Student: Which surface of the target does this antibody Fv cover?

Tutor: It covers several helices and an adjoining pair of strands, with their connecting loop, on an ArsR/SmtB family metalloregulator transcription factor from Actinomycetota. All structures and binding effects here are computed, not measured.

Student: The target sequence is: MNDADAVFAALADGTRRELLRAIATSGPTTATQLASTRHITRQAVAKHLSVLSDAGLVSGHRDGREVRFHADTEPLAAAREWIDATGAAWDRRLGRLRDLLNGPE

The starting antibody is: VH: QVQLQESGPGLVKPSQTLSLTCSFSGFSSSYKHLDIGWIRQPSGKGLEWLAHIDKDDDKYYNPSLKSRLTISKDTSKNQVSLKITSVTAADTAVYFCARMQQAFYMYESWGQGTLVTVSS VL: DIQMTQSTSSLSASVGDRVTITCRASQSIDKQLNWYQQKPGKAVKLLIYWADVLESGVPSRFSGSGSGTDYTLTISSLQQEDFATYFCQQSYIEPVTFGQGTKLEIK

How do we name the residues?

Tutor: Numbering runs sequentially along each chain. Antibody residues are marked heavy or light; the others belong to the target. Each mutant is compared with the parent sequence, the best design so far, which changes only when I say so.

Student: What does light Trp50→Leu do? That CDR-L2 tryptophan lies against Ala31, Arg42 and Ala46, and its backbone hydrogen-bonds to Arg42.

Tutor: Predicted binding is far weaker. No reliable pose emerges, but leucine probably cannot cover what the broad indole ring does.

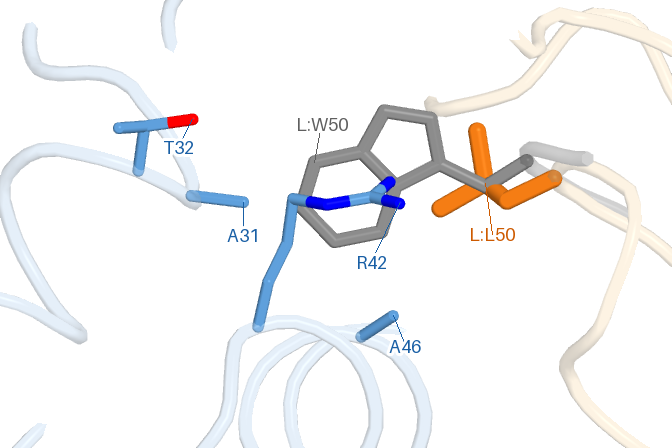
Light Trp50→Leu is shown near Ala31, Thr32, Arg42 and Ala46, with the old side chain gray, the new orange and the target blue. Here and below, any dashes link polar atoms that lie close in one sampled model; the discussion ignores those that don't recur across predictions.

Student: And heavy Arg99→Asn with light Gln32→Asp? The arginine forms a salt bridge with Asp54, and the glutamine hydrogen-bonds to the Arg65 backbone.

Tutor: Together they are expected to hurt greatly, leaving the antibody's placement uncertain. Removing the salt bridge may matter, but neither edit is isolated.

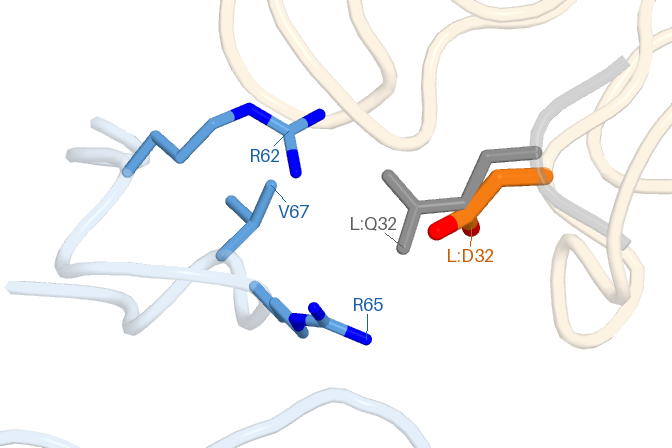
Light Gln32→Asp is shown with Arg62, Arg65 and Val67.

Student: What about heavy Ala103→Gln with light Trp50→Gln? The alanine touches Phe69, and the tryptophan covers Ala31, Arg42 and Ala46.

Tutor: This mutant is predicted to diminish binding sharply, and has no dependable pose. Losing the tryptophan could suffice, so the alanine's role stays unclear.

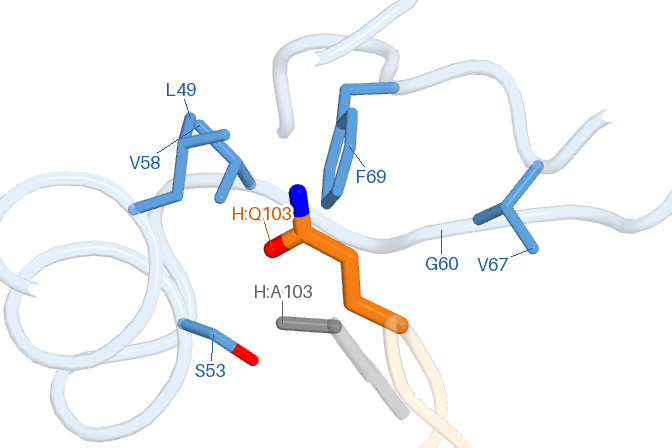
Heavy Ala103→Gln is laid onto the parent's pose near Leu49, Val58 and Phe69.

Student: Consider light Tyr92→Lys with light Ile93→Thr. The tyrosine rests on Arg65 and hydrogen-bonds to it, with a backbone bond to Arg62, which the isoleucine grazes.

Tutor: Predicted binding is about the same. Lysine keeps those contacts except the Arg65 hydrogen bond, threonine still grazes Arg62, and heavy Tyr105 now meets Arg62. The lost bond seems dispensable.

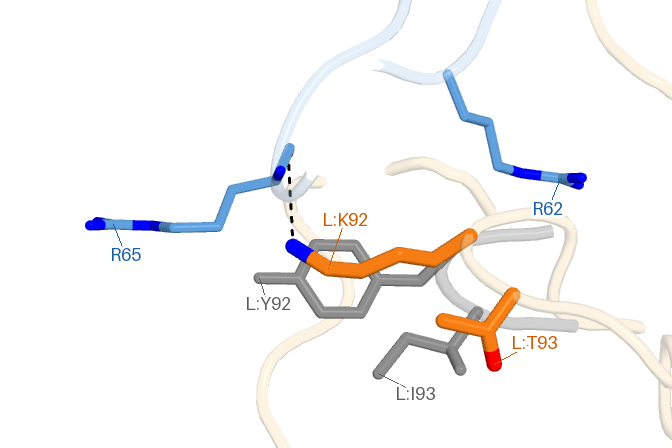
Light Tyr92→Lys and light Ile93→Thr appear beside Arg62 and Arg65.

Student: How about heavy His33→Ser with heavy Tyr105→Phe? The histidine skims Gly56, Glu74 and Pro75. The tyrosine touches Val67 and hydrogen-bonds to the Gly60 backbone.

Tutor: They are predicted to boost binding, and both enter the parent sequence. Serine makes no lasting contact, while phenylalanine lies across Gly60, Arg62 and Val67. Light Glu94 gains a salt bridge to Arg62, and light Asp52 loses a backbone bond to Gln43. A nonpolar ring may suit these strands, though either edit could be responsible.

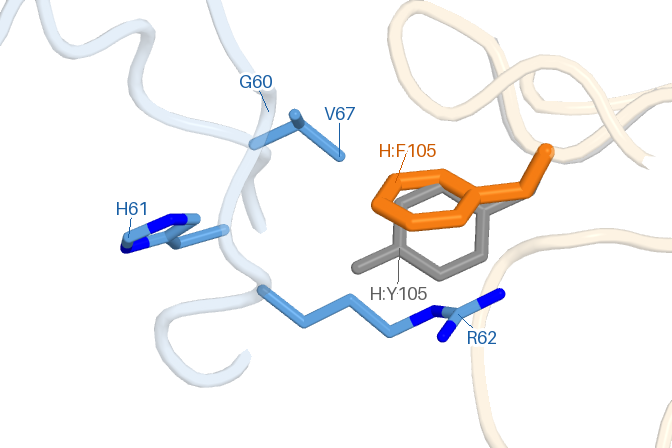
Heavy Tyr105→Phe is shown with Gly60, His61, Arg62 and Val67.

Student: And heavy Lys32→Tyr, in CDR-H1? The lysine pairs with Asp3 in the starting design, but now has no consistent partner.

Tutor: That is expected to help, and it carries forward. Tyrosine settles against Asp54, heavy Phe27 reaches Met1, and heavy Ser30 and heavy Tyr31 engage Asp3. The ring probably seats the whole loop better, outweighing lost contacts to Ser50 and Lys47.

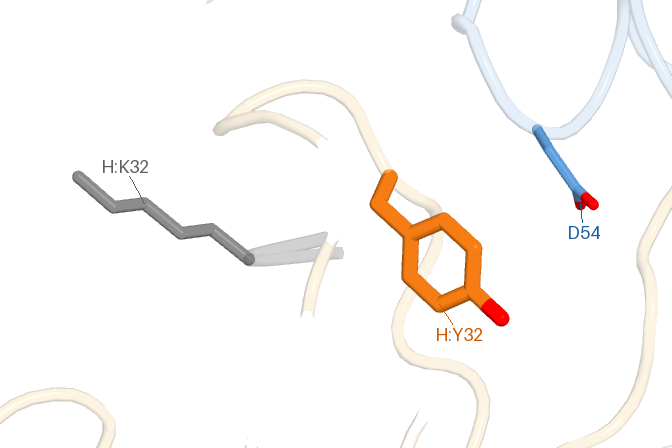
Heavy Lys32→Tyr appears beside Asp54, with the old binder laid onto the new pose.

Student: In CDR-H3, heavy Gln101 touches Ser50 and hydrogen-bonds to its backbone. What does heavy Gln101→Leu do?

Tutor: Predicted binding becomes much weaker. Leucine only brushes Ser50, Ser53 and Asp54. This polar helix face apparently needs a hydrogen bond that its side chain cannot offer.

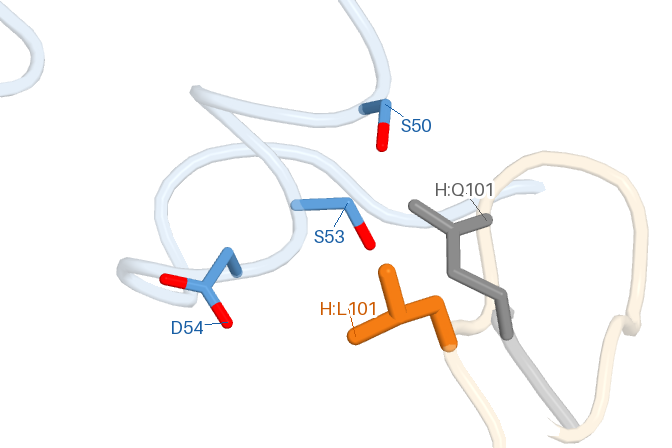
Heavy Gln101→Leu is shown with Ser50, Ser53 and Asp54.

Student: What of heavy Tyr31→Ile? The ring rests on Asp3, Glu74 and Pro75.

Tutor: It is expected to hurt. Isoleucine finds no stable contact, heavy Ser30 loses a bond to Asp3, and heavy Tyr32 leaves Asp54. The shorter, branched side chain probably lacks the reach to anchor the loop.

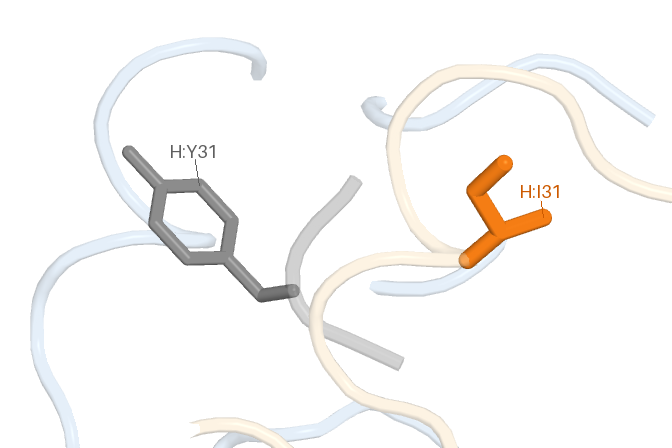
Heavy Tyr31→Ile is shown with the old binder laid onto the new pose.

Student: And heavy Phe105→Glu, where the ring spans Gly60, Arg62 and Val67?

Tutor: That is predicted to diminish binding greatly, even though glutamate forms a salt bridge with Arg62. A charge pair seemingly cannot replace the ring's packing across the strands.

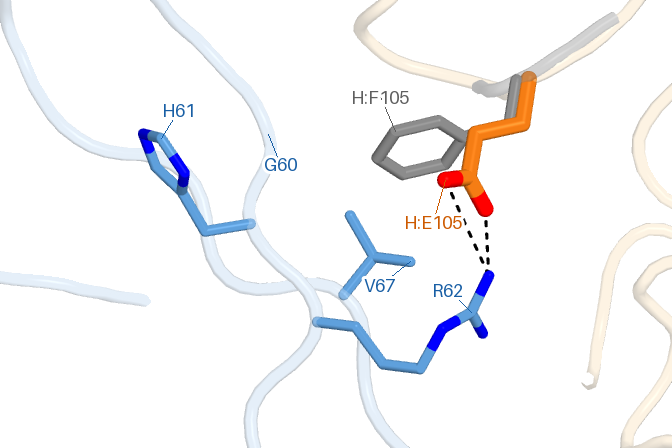
Heavy Phe105→Glu appears with Gly60, His61, Arg62 and Val67.

Student: Its neighbor sits among Ala31, Ala46, Leu49 and Phe69. What happens with heavy Phe104→Glu?

Tutor: Predicted binding is far weaker, with no trustworthy pose. Burying a charge in that hydrophobic patch would likely mean shedding water without gaining a partner.

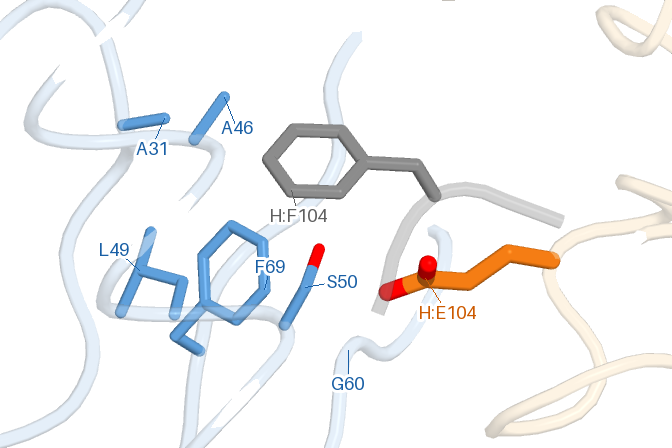
Heavy Phe104→Glu is laid onto the parent's pose among Ala31, Ala46, Leu49 and Phe69.

Student: How does light Val53→Tyr fare? The valine touches Gln43 and Ala46.

Tutor: The edit is expected to hurt. Tyrosine keeps Ala46 and hydrogen-bonds to Arg42, but heavy Ala103 loses Phe69, heavy Phe104 loses Ala31, and light Tyr49 loses Ala46. Its bulk may disturb the surrounding fit.

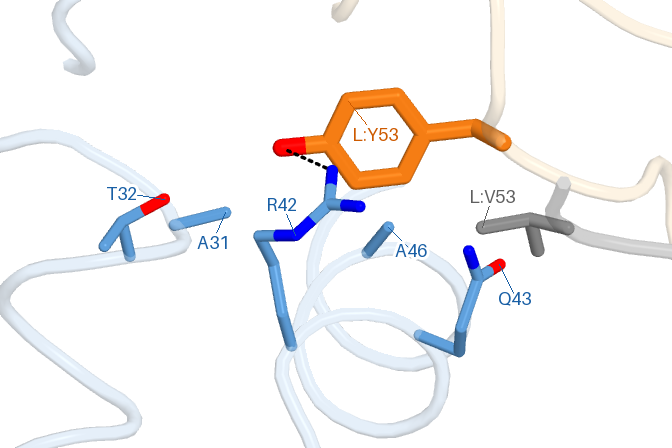
Light Val53→Tyr is shown near Arg42, Gln43 and Ala46.

Student: Take heavy Tyr31→Arg with light Leu54→Phe. The tyrosine contacts Asp3, Glu74 and Pro75, while the leucine hardly reaches Lys47.

Tutor: Predicted binding is weaker. Arginine forms a salt bridge with Asp3 and phenylalanine meets Gln43, but heavy Tyr32 shifts from Asp54 to Glu74 and Pro75. That rearrangement may be costly, though the edits' effects cannot be separated.

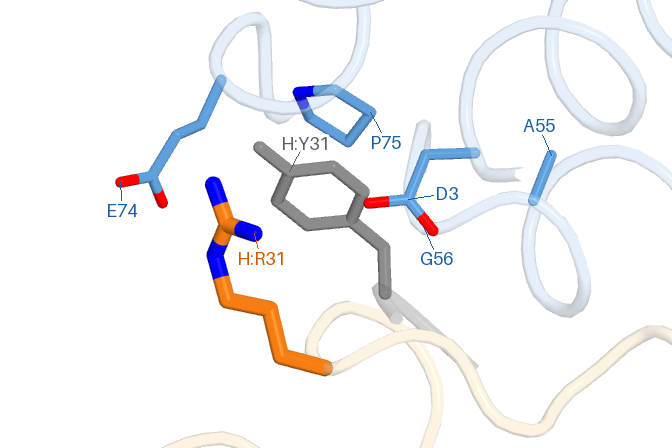
Heavy Tyr31→Arg appears near Asp3, Glu74 and Pro75.

Student: What does light Trp50→Leu do in the current parent sequence, where the tryptophan also touches Thr32?

Tutor: Again it is predicted to diminish binding sharply. Leucine merely grazes Ala46, while heavy Phe104 loses Ala31 and light Tyr49 loses Ala46. The indole appears to support its neighbors' packing too.

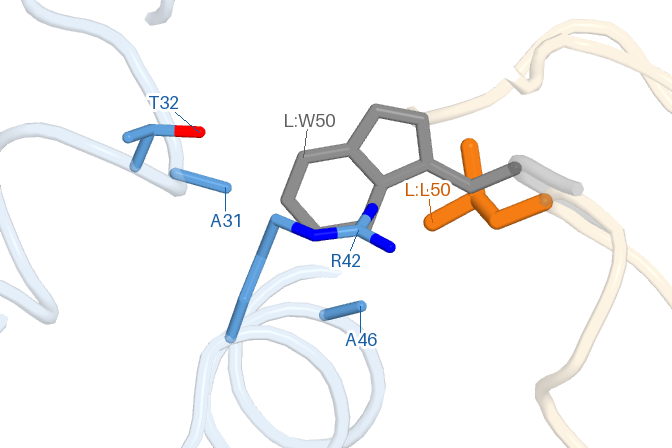
Light Trp50→Leu is shown with Ala31, Thr32, Arg42 and Ala46.

Student: And heavy Ser30→Ile with heavy Tyr32→Lys? The serine hydrogen-bonds to Asp3 through both backbone and side chain, and the tyrosine leans on Asp54.

Tutor: The pair is expected to hurt. Isoleucine touches Asp3 without those bonds, and lysine has no regular partner. Restoring the lysine could explain this alone, so the serine's importance is uncertain.

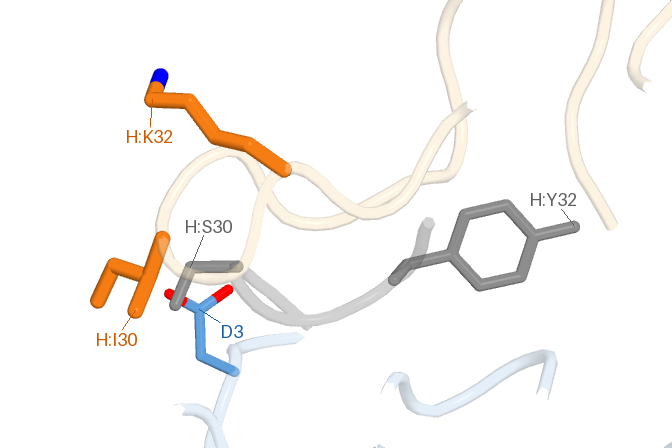
Heavy Ser30→Ile and heavy Tyr32→Lys appear with Asp3, the old binder laid onto the new pose.

Student: What about light Tyr92→Leu, in CDR-L3? The tyrosine now just rests on Arg65.

Tutor: Predicted binding is stronger, and leucine joins the parent sequence. It contacts Gly64, Arg65 and Glu66, while light Gln32 meets Val67 and heavy Gln102 bonds backbone to backbone with Gly60. Heavy Gln101 switches its hydrogen bond to the Ser50 side chain. Leucine may fit this target loop more snugly than the longer tyrosine or lysine.

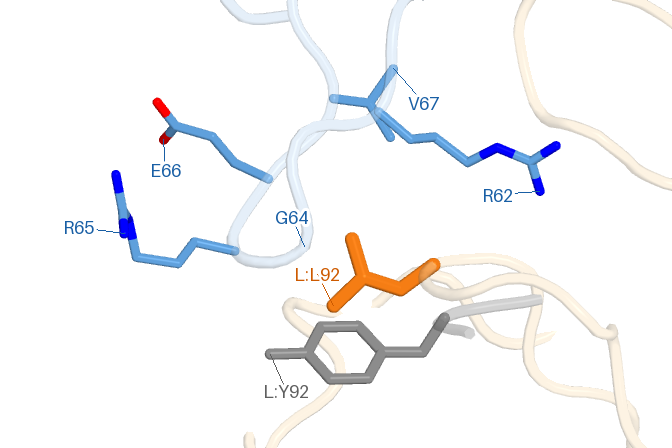
Light Tyr92→Leu is shown near Gly64, Arg65 and Glu66.

Student: And heavy Gln101→Tyr, replacing that partner of Ser50?

Tutor: It is expected to hurt badly. The new ring lies against Asp54 and hydrogen-bonds to it, but heavy Tyr32 loses that residue, and its loop loses contacts with Met1 and Asp3. Hydrogen bonding alone seems insufficient here, so glutamine's slim shape probably matters too.

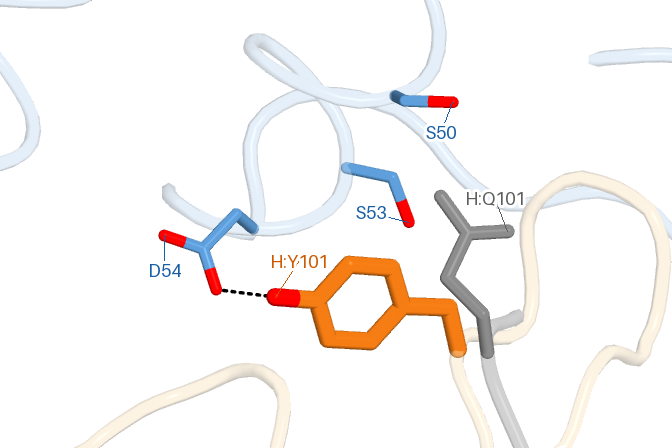
Heavy Gln101→Tyr appears with Ser50, Ser53 and Asp54.

Student: How about heavy Tyr31→Asn with heavy Phe105→Tyr? The old rings cover Asp3, Glu74 and Pro75, and Gly60, Arg62 and Val67, respectively.

Tutor: This mutant is predicted to diminish binding. Asparagine scarcely touches Asp54, and its loop loses contacts with Met1 and Asp3. Tyrosine bonds to the Gly60 backbone but leaves Val67. Either loss of packing could contribute.

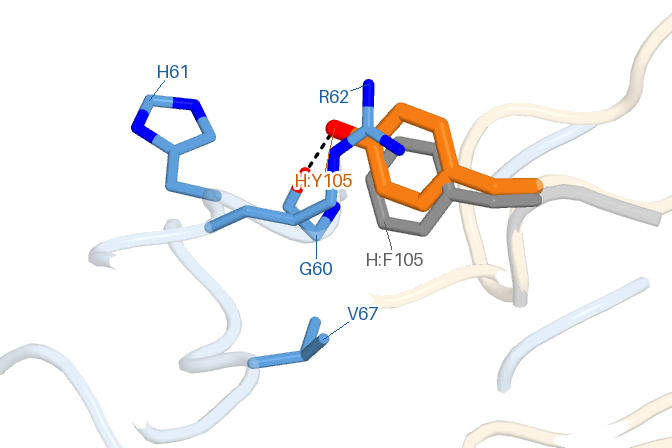
Heavy Phe105→Tyr is shown with Gly60, His61, Arg62 and Val67.

Student: Which design ranks best overall?

Tutor: The one carrying heavy Lys32→Tyr, heavy His33→Ser, heavy Tyr105→Phe and light Tyr92→Leu. Its predicted binding is far stronger than the starting design's, and its interface is confidently modelled.

Its sequence is: VH: QVQLQESGPGLVKPSQTLSLTCSFSGFSSSYYSLDIGWIRQPSGKGLEWLAHIDKDDDKYYNPSLKSRLTISKDTSKNQVSLKITSVTAADTAVYFCARMQQAFFMYESWGQGTLVTVSS VL: DIQMTQSTSSLSASVGDRVTITCRASQSIDKQLNWYQQKPGKAVKLLIYWADVLESGVPSRFSGSGSGTDYTLTISSLQQEDFATYFCQQSLIEPVTFGQGTKLEIK

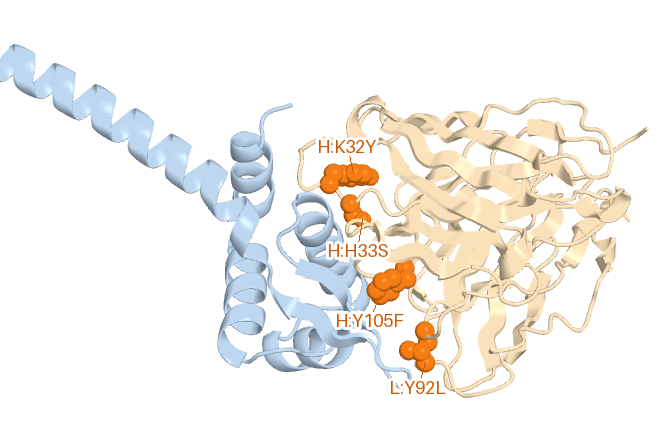
The whole complex shows the target in pale blue and the binder in pale orange, with side chains that differ from the start as orange spheres.

Student: So what does this target want from a binder?

Tutor: The predictions favor an aromatic core: light Trp50 against Arg42 and Ala46, heavy Phe104 in the hydrophobic patch by Leu49 and Phe69, and heavy Phe105 across the strands. Around it, they favor heavy Tyr31 by Asp3 and Pro75, heavy Tyr32 on Asp54, slim, polar heavy Gln101 at Ser50, and compact, nonpolar light Leu92 on the Arg65 loop. The salt bridge from heavy Arg99 to Asp54 may also matter, though it is never changed alone.

They disfavor shrinking those rings, replacing them with charges even where a salt bridge forms, and adding bulk at heavy Gln101 or light Val53, where a new hydrogen bond comes with lost packing nearby.